The surface covered by the starting binder was largely hydrophobic, running from the target's N-terminal segment and first helix to a group of helices near its C-terminus. The target was a BlaI/MecI/CopY family transcriptional regulator from Gammaproteobacteria, and the binder a two-helix miniprotein of 72 residues. Nothing was measured: all structures and outcomes here were computed predictions.

Target sequence: MIDFMSLSDFELEVMQLFWVHKEASAPQIHKLIEQKRAVKYTTVKTIIDRLEKKHSLKRSRTEGRTIFYAPISEKQTVSTPLIKEFINKVFLGKSRPLAAHILEEEELTLEDIEYLETLLKERKKDLK

Starting binder: SKLMLLVHKIMKKIYRAFMKRVEEVAAELGDEEEAEEFVEEGKKVMQSIMLVVYQGVALADARREKREAAQQ

Folding the sequences together gives this model.
Amino acid sequence: MIDFMSLSDFELEVMQLFWVHKEASAPQIHKLIEQKRAVKYTTVKTIIDRLEKKHSLKRSRTEGRTIFYAPISEKQTVSTPLIKEFINKVFLGKSRPLAAHILEEEELTLEDIEYLETLLKERKKDLK
Amino acid sequence: SKLMLLVHKIMKKIYRAFMKRVEEVAAELGDEEEAEEFVEEGKKVMQSIMLVVYQGVALADARREKREAAQQ
């Protein structure tokens, strides 16, 4: 089970690449990131090693001396109806949306809202 | 990707709020072992939801980036 609460932003960026490409070596991940920004290979290798230690990645195969990694593929162990049933049990069958509970317990910062506004504005341009 | 980072920020807030409620419900159980099992089940449920969400966002971002590159 991947522990998403332990992932740094950079670790999540690397995991995103593994979810898309399904299997990759450290040099391949480095090349993909380097297309967008400067980064040292050793930095990428360190992140991959950390993700393996956290059980977010596994070694899938070796080709020559090159080690390939894949995200730990967990078959969905909880069905959608069971997830819905558990959530309902936690909220005592109330139909109040989960979003309302989150807003009562935590607040989005002004920075979060401004970023969402920027994304929505750009999505509107793409649709036109 | 910026969308993934924003989703992660929001999902962490959802996780914390959900687990706070799970722990409140667990505290009402009279059996300490049953309460611990309830909390662990809540963690499993939330991590499963997060996995589905994050994988979906990763694929959607990849499709959007491919579409934008083709338009240049």
């Amino acid at each position: 089970m991947i522990d998403f609460m332990s992932l740094s932003d950079f670790e999540l960026e690397v995991m995103q690449l593994f979810w898309v490409h399904k299997e990759a070596s450290a040099p391949q991940i480095h090349k993909l990131i380097e297309q967008k920004r400067a980064v040292k290979y050793t930095t990428v290798k360190t992140i991959i090693d950390r993700l393996e230690k956290k059980h977010s990645l596994k070694r899938s195969r070796t080709e020559g001396r090159t080690i390939f990694y894949a995200p730990i593929s967990e078959k969905q162990t909880v069905s959608t109806p069971l997830i819905k049933e558990f959530i309902n049990k936690v909220f005592l069958g109330k139909s109040r949306p989960l979003a309302a509970h989150i807003l009562e317990e935590e607040e989005l910062t002004l920075e979060d809202i401004e970023y969402l506004e920027t994304l929505l504005k750009e999505r509107k341009k793409d649709l036109k | 990707s910026k969308l993934m980072l924003l989703v992660h920020k929001i999902m962490k807030k959802i996780y914390r709020a959900f687990m706070k409620r799970v722990e409140e419900v667990a505290a009402e159980l009279g059996d300490e072992e049953e309460a611990e099992e309830f909390v662990e089940e809540g963690k499993k449920v939330m991590q499963s939801i997060m996995l589905v969400v994050y994988q979906g966002v990763a694929l959607a971002d990849a499709r959007r980036e491919k579409r934008e590159a083709a338009q240049q």

The binder's first helix lay against target Met5, Leu12, Val90 and Ile102, while its second covered target Phe4, Trp19, Ile83 and Phe86. Each mutant was built on and compared with the reference, the best design up to that point.

## Mutant 1: positions 1, 52, 54 and 58

Owing to serine 1 to histidine, valine 52 to alanine, tyrosine 54 to leucine and alanine 58 to glycine, the modelled complex weakened. Tyr54 had spanned target Phe4, Leu12 and Trp19, whereas leucine reached only Phe4. Gly58 made a backbone hydrogen bond to target Gln16 but gave up alanine's packing there and on Trp19. Poorer cover of this hydrophobic patch was a plausible cause, though no substitution was isolated.

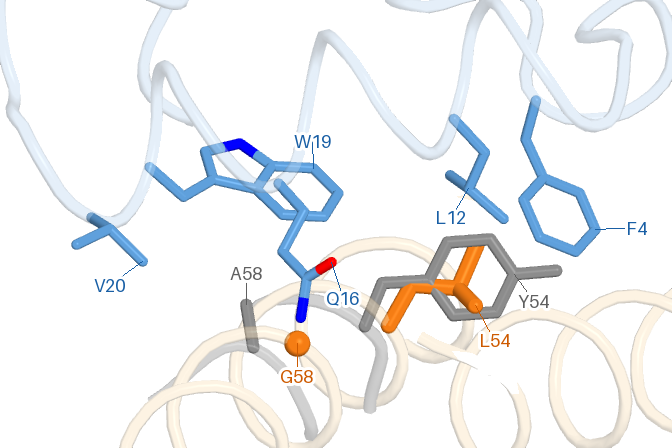
Tyrosine 54 to leucine and alanine 58 to glycine, with old side chains gray, new ones orange, and target Phe4, Leu12, Gln16 and Trp19 blue. Here and below, any dashes link polar atoms that lie close in one sampled model; a bond that most other predictions lack is treated as absent in the text.

## Mutant 2: positions 38 and 51

The mutant carrying phenylalanine 38 to leucine and leucine 51 to glutamine showed no real change in predicted affinity. Leu38 still met target Phe86, and Gln51 still met target Phe4, so neither contact seemed to need the original side chain. The starting design remained the reference.

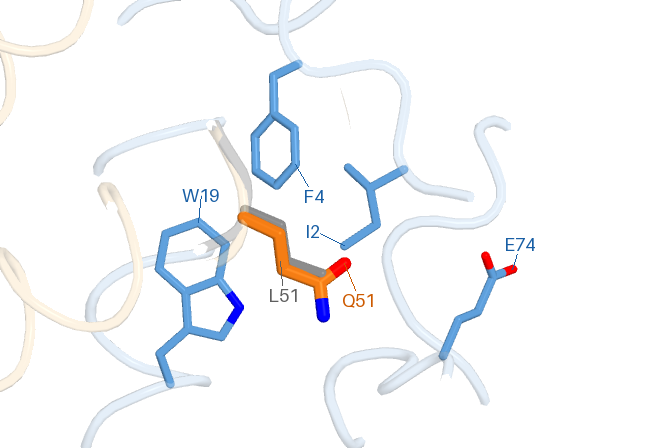
Leucine 51 to glutamine, beside target Ile2, Phe4, Trp19 and Glu74.

## Mutant 3: position 51

With leucine 51 to tyrosine, the binder was predicted to hold the target about as firmly. The ring extended beyond target Phe4 to Ile2 and Trp19, but the wider coverage brought no evident benefit and was not kept.

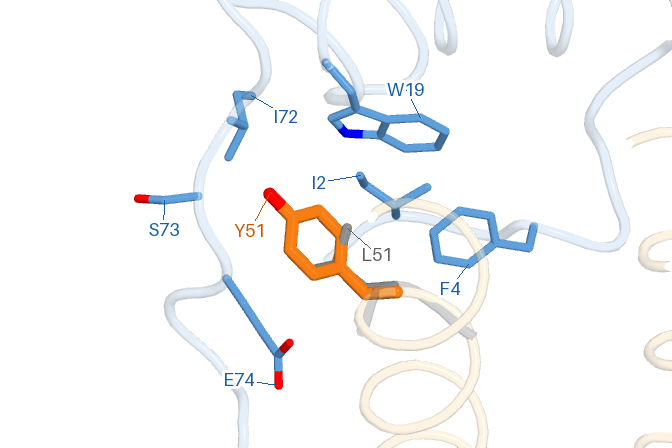
Leucine 51 to tyrosine, among target Ile2, Phe4, Trp19 and Ile72.

## Mutant 4: position 14

The isoleucine 14 to phenylalanine mutant was expected to bind on par with the reference, which stayed unchanged. Both side chains rested against target Leu98 and Ile102, so the larger ring found no new partner.

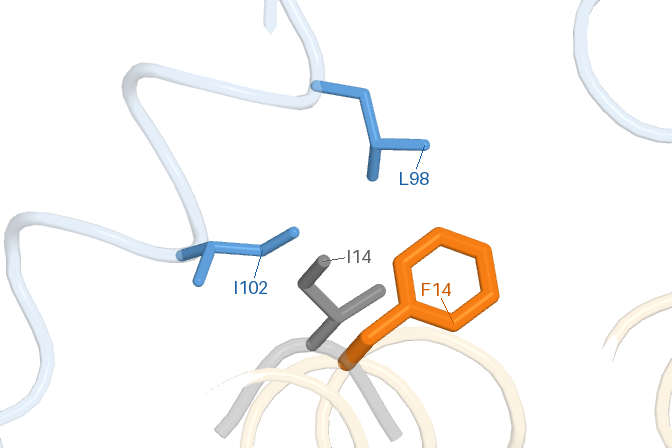
Isoleucine 14 to phenylalanine, with target Leu98 and Ile102.

## Mutant 5: positions 18, 20, 49 and 62

After phenylalanine 18 to arginine, lysine 20 to arginine, isoleucine 49 to methionine and alanine 62 to aspartate, the modelled complex stayed about as stable. Position 18 exchanged target Phe86 and Ile87 for Phe91, and position 49 let go of target Ile83. A new salt bridge between binder Arg64 and target Glu122 may have offset the lost packing. None of the substitutions was carried forward.

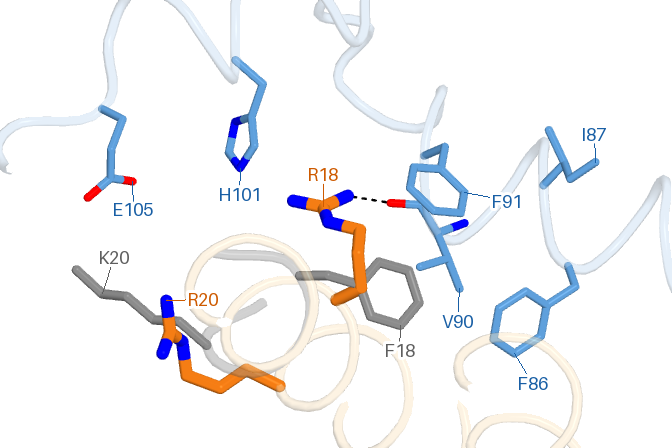
Phenylalanine 18 to arginine and lysine 20 to arginine, with target Phe86, Ile87, Phe91 and Glu105.

## Mutant 6: position 47

The glutamine 47 to asparagine mutant showed a gain in predicted affinity and became the reference. Glutamine had hydrogen-bonded to target Asp3 and the Phe4 backbone. Asparagine, one methylene shorter, bonded to the target's Ile2 backbone instead and lay against Phe4 as well as Met1. The shorter amide may have fitted this N-terminal stretch more snugly.

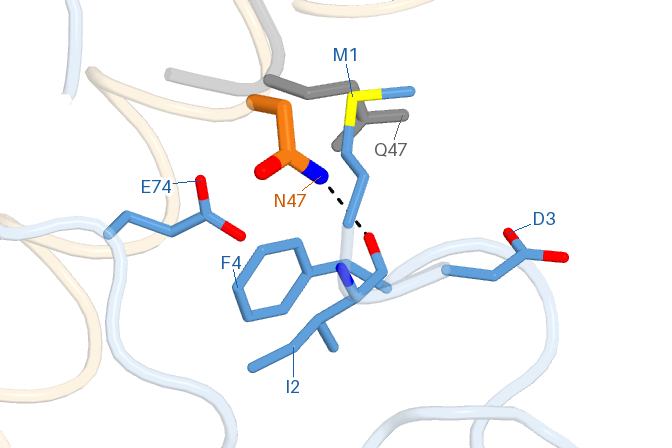
Glutamine 47 to asparagine, beside target Met1, Ile2, Asp3 and Phe4.

## Mutant 7: positions 8 and 12

With histidine 8 to lysine and lysine 12 to glutamate, the binder held the target more firmly in the prediction, and both were kept. Lys8 retained histidine's contact with target Leu12, formed a salt bridge with Asp9 and hydrogen-bonded to the Leu7 backbone. Position 12 touched target Met5 with either charge. The new ion pair was the likelier explanation, although the substitutions were never separated.

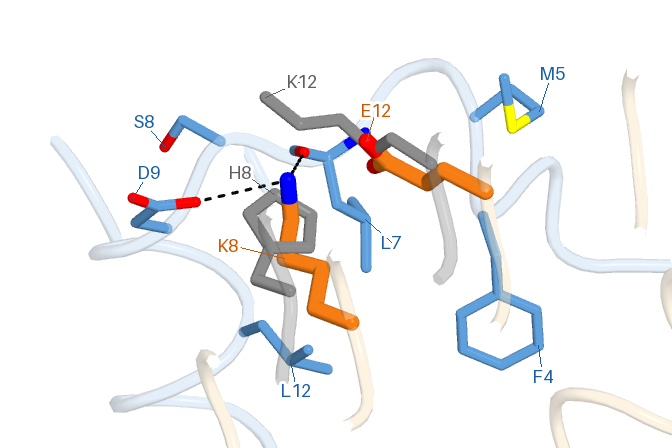
Histidine 8 to lysine and lysine 12 to glutamate, near target Met5, Leu7, Asp9 and Leu12.

## Mutant 8: positions 9, 13, 25 and 54

The mutant combining lysine 9 to valine, lysine 13 to arginine, valine 25 to arginine and tyrosine 54 to phenylalanine was expected to bind more weakly than the reference. Val9 lost the salt bridge to target Asp112, and Arg13 took it over while leaving target Glu106 and Leu108. Arg25 gained a hydrogen bond to the target's Lys89 backbone, and Phe54 preserved tyrosine's contacts. That put the suspicion, without proof, on the loss of the lysines.

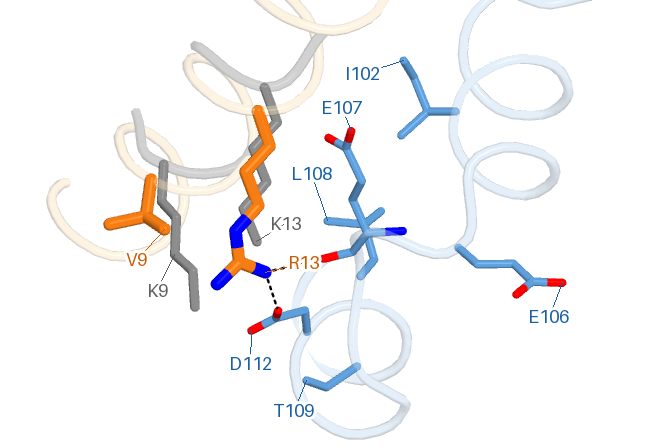
Lysine 13 to arginine and lysine 9 to valine, with target Glu106, Leu108 and Asp112.

## Mutant 9: positions 56 and 61

Following glycine 56 to alanine and aspartate 61 to glutamate, the computed complex held together much as before. Position 56 had no stable partner in either form, and Glu61 only grazed target Gln16, to which aspartate had hydrogen-bonded. That bond apparently mattered little, and the reference stood.

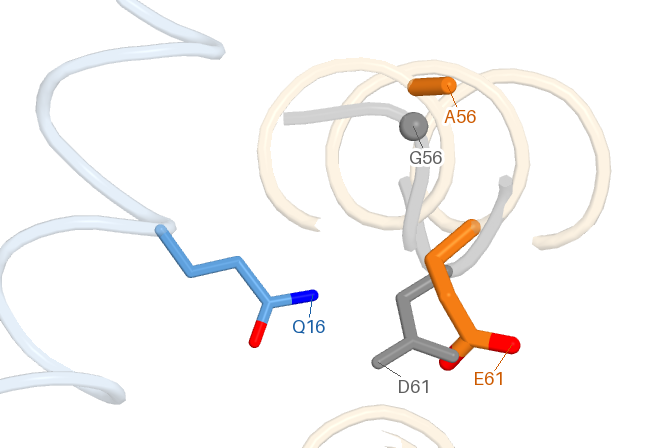
Aspartate 61 to glutamate and glycine 56 to alanine, with target Gln16.

## Mutant 10: positions 45 and 47

Valine 45 to isoleucine with asparagine 47 to glutamine gave essentially no change in predicted affinity. Ile45 kept target Ile83 and Phe86, while Gln47 traded packing against target Met1 and Phe4 for contact with Asp3. Asparagine's earlier advantage may have depended on context, or Ile45 may have compensated. Val45 and Asn47 stayed.

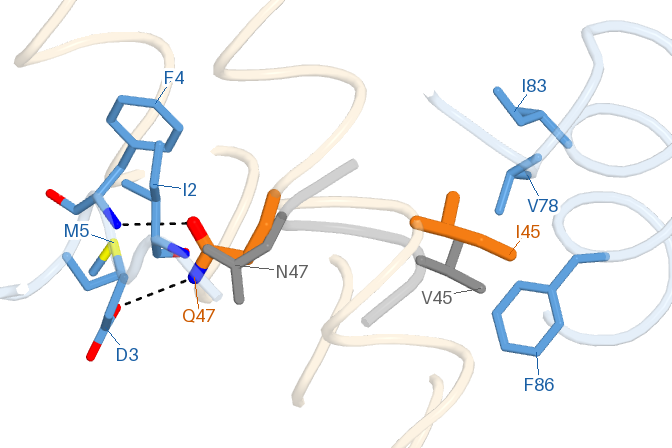
Asparagine 47 to glutamine and valine 45 to isoleucine, with target Asp3, Phe4, Ile83 and Phe86.

## Mutant 11: position 61

With aspartate 61 to glutamate alone, the modelled binder held the target about as firmly. This time the hydrogen bond to target Gln16 survived, suggesting that either acid could serve. Aspartate was retained.

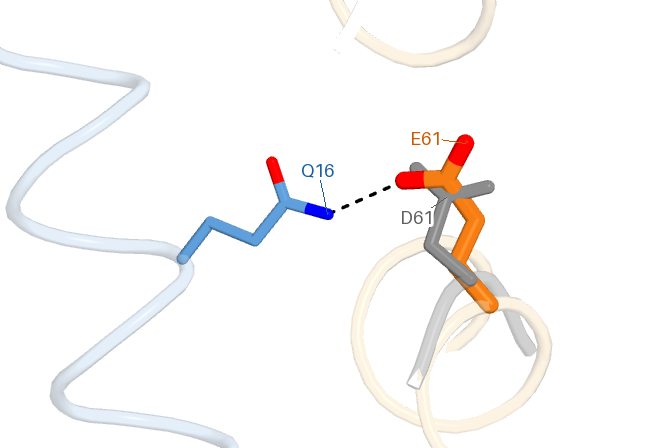
Aspartate 61 to glutamate, beside target Gln16.

## Mutant 12: position 56

The glycine 56 to alanine mutant was predicted to bind on par with the reference and was not adopted. Binder Ala56 and Val57 now touched target Leu119, but binder Leu3 lost its hold on that residue and on target Tyr115, so gains and losses may have cancelled.

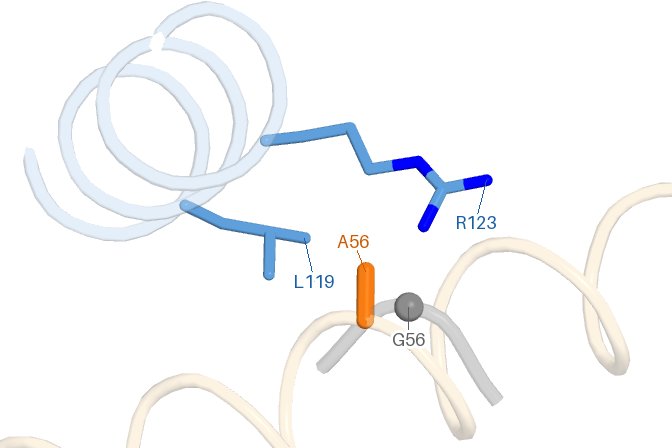
Glycine 56 to alanine, near target Leu119 and Arg123.

## Mutant 13: positions 10, 25, 34 and 59

Owing to isoleucine 10 to valine, valine 25 to leucine, glutamate 34 to lysine and leucine 59 to phenylalanine, the predicted complex strengthened, making this the reference. The binder also shifted on the target. Where Ile10 had touched target Leu116, Val10 nestled among Phe91, Ala99, Ile102 and Leu103. Phe59 settled against target Trp19 and Val20, whereas Leu25 made only glancing contact and Lys34 none that persisted.

In the new pose, binder Phe18 lay against target Leu116, Leu119 and Leu120. Better hydrophobic packing along both helices plausibly explained the gain, but no single substitution could be credited.

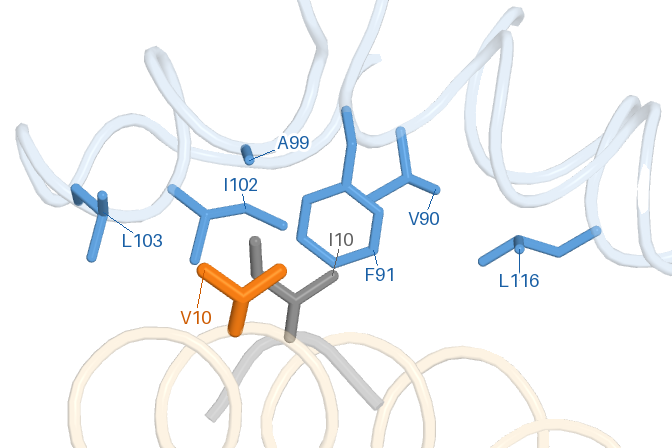
Isoleucine 10 to valine, among target Phe91, Ala99, Ile102, Leu103 and Leu116.

## Mutant 14: positions 10, 12, 18 and 22

The mutant with valine 10 to threonine, glutamate 12 to tyrosine, phenylalanine 18 to isoleucine and valine 22 to alanine showed a large loss in predicted affinity. Threonine resembles valine in shape but carries a hydroxyl that is costly to bury, and it kept only target Ile102. The binder moved, with Ile18 leaving the target's leucine cluster for Phe86, Val90 and Phe91, and Ala22 losing target Leu120. Tyr12 added a hydrogen bond to the target's Phe4 backbone, probably too little to replace those hydrophobic anchors.

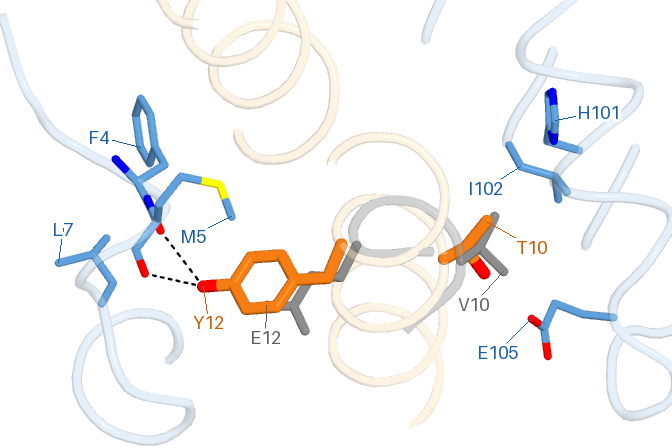
Valine 10 to threonine and glutamate 12 to tyrosine, with the old binder laid onto the new pose, near target Phe4, Met5 and Ile102.

## Mutant 15: positions 14, 16, 55 and 58

With isoleucine 14 to arginine, arginine 16 to glutamate, glutamine 55 to arginine and alanine 58 to glycine, the binder was predicted to hold the target far less firmly. Ile14 had sat among target Phe86, Val90, Ile102 and Leu116; arginine met His101 instead, in an altered pose. A charge was presumably ill suited to that nonpolar site. Glu16 and Gly58 also loosened contact with target Met5 and Gln16, respectively, and may have contributed.

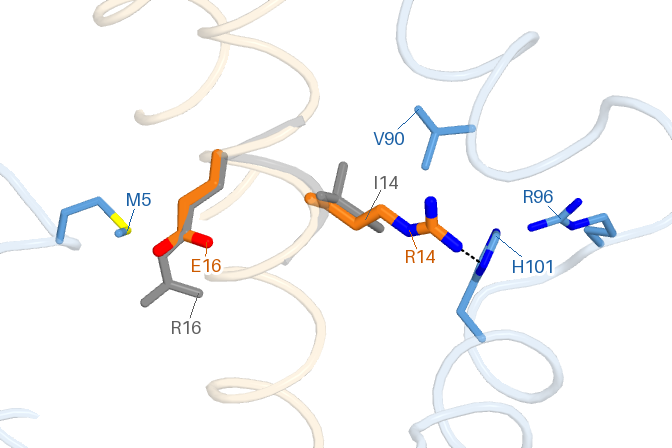
Isoleucine 14 to arginine and arginine 16 to glutamate, with the old binder laid onto the new pose, near target Met5, Val90 and His101.

## Mutant 16: positions 7, 10, 17 and 51

The mutant bearing valine 7 to leucine, valine 10 to isoleucine, alanine 17 to lysine and leucine 51 to threonine was expected to bind more weakly than the reference. Leu7 lost target Phe91, and Ile10 left valine's pocket for target Leu108 and Leu116, suggesting that larger side chains fitted poorly there. Thr51 also lost target Trp19, while Lys17 merely replaced binder Lys9 in the salt bridge to target Glu105.

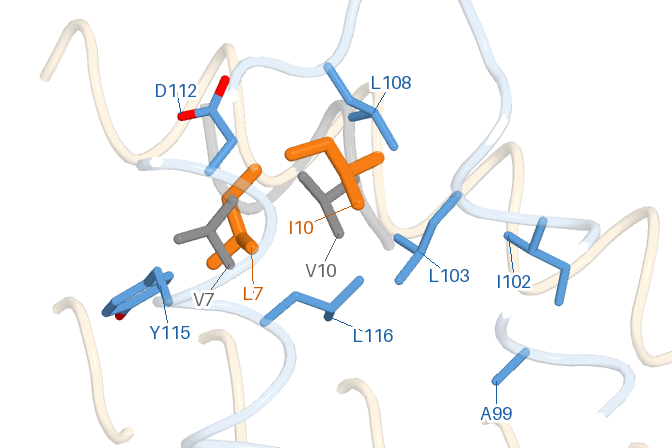
Valine 10 to isoleucine and valine 7 to leucine, with target Ala99, Ile102, Leu103, Leu108 and Leu116.

## What the predictions favored

Mutant 13 was the best design, with far stronger predicted binding than the start. It carried Lys8, Val10, Glu12, Leu25, Lys34, Asn47 and Phe59.

Final binder: SKLMLLVKKVMEKIYRAFMKRVEELAAELGDEEKAEEFVEEGKKVMNSIMLVVYQGVAFADARREKREAAQQ

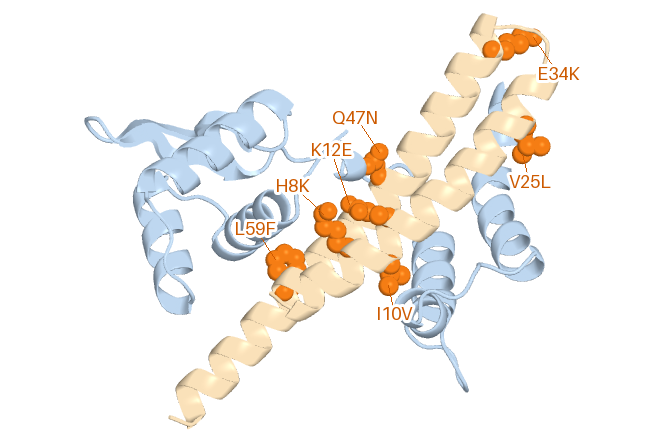
The final complex, with the target pale blue, the binder pale orange and side chains that differ from the start as orange spheres.

The predictions favored a nonpolar face on the binder's first helix: compact valines at 7 and 10 against target Phe91, isoleucine at 14, and, in the final pose, phenylalanine at 18 against the target's C-terminal leucines. On the second helix they favored aromatic rings at 54 and 59 around target Trp19. Useful polar partners appeared to be Lys8 for target Asp9, Lys9 for a nearby target acid, and an amide at 47, perhaps preferably asparagine, for the target's N-terminal backbone.

Binder positions 51, 56 and 61 tolerated some variation without predicted gain. The things to avoid, all inferred from combined substitutions, were polar or charged side chains at 10 and 14, extra bulk at 7 and 10, and smaller side chains at 18, 22, 54 and 58.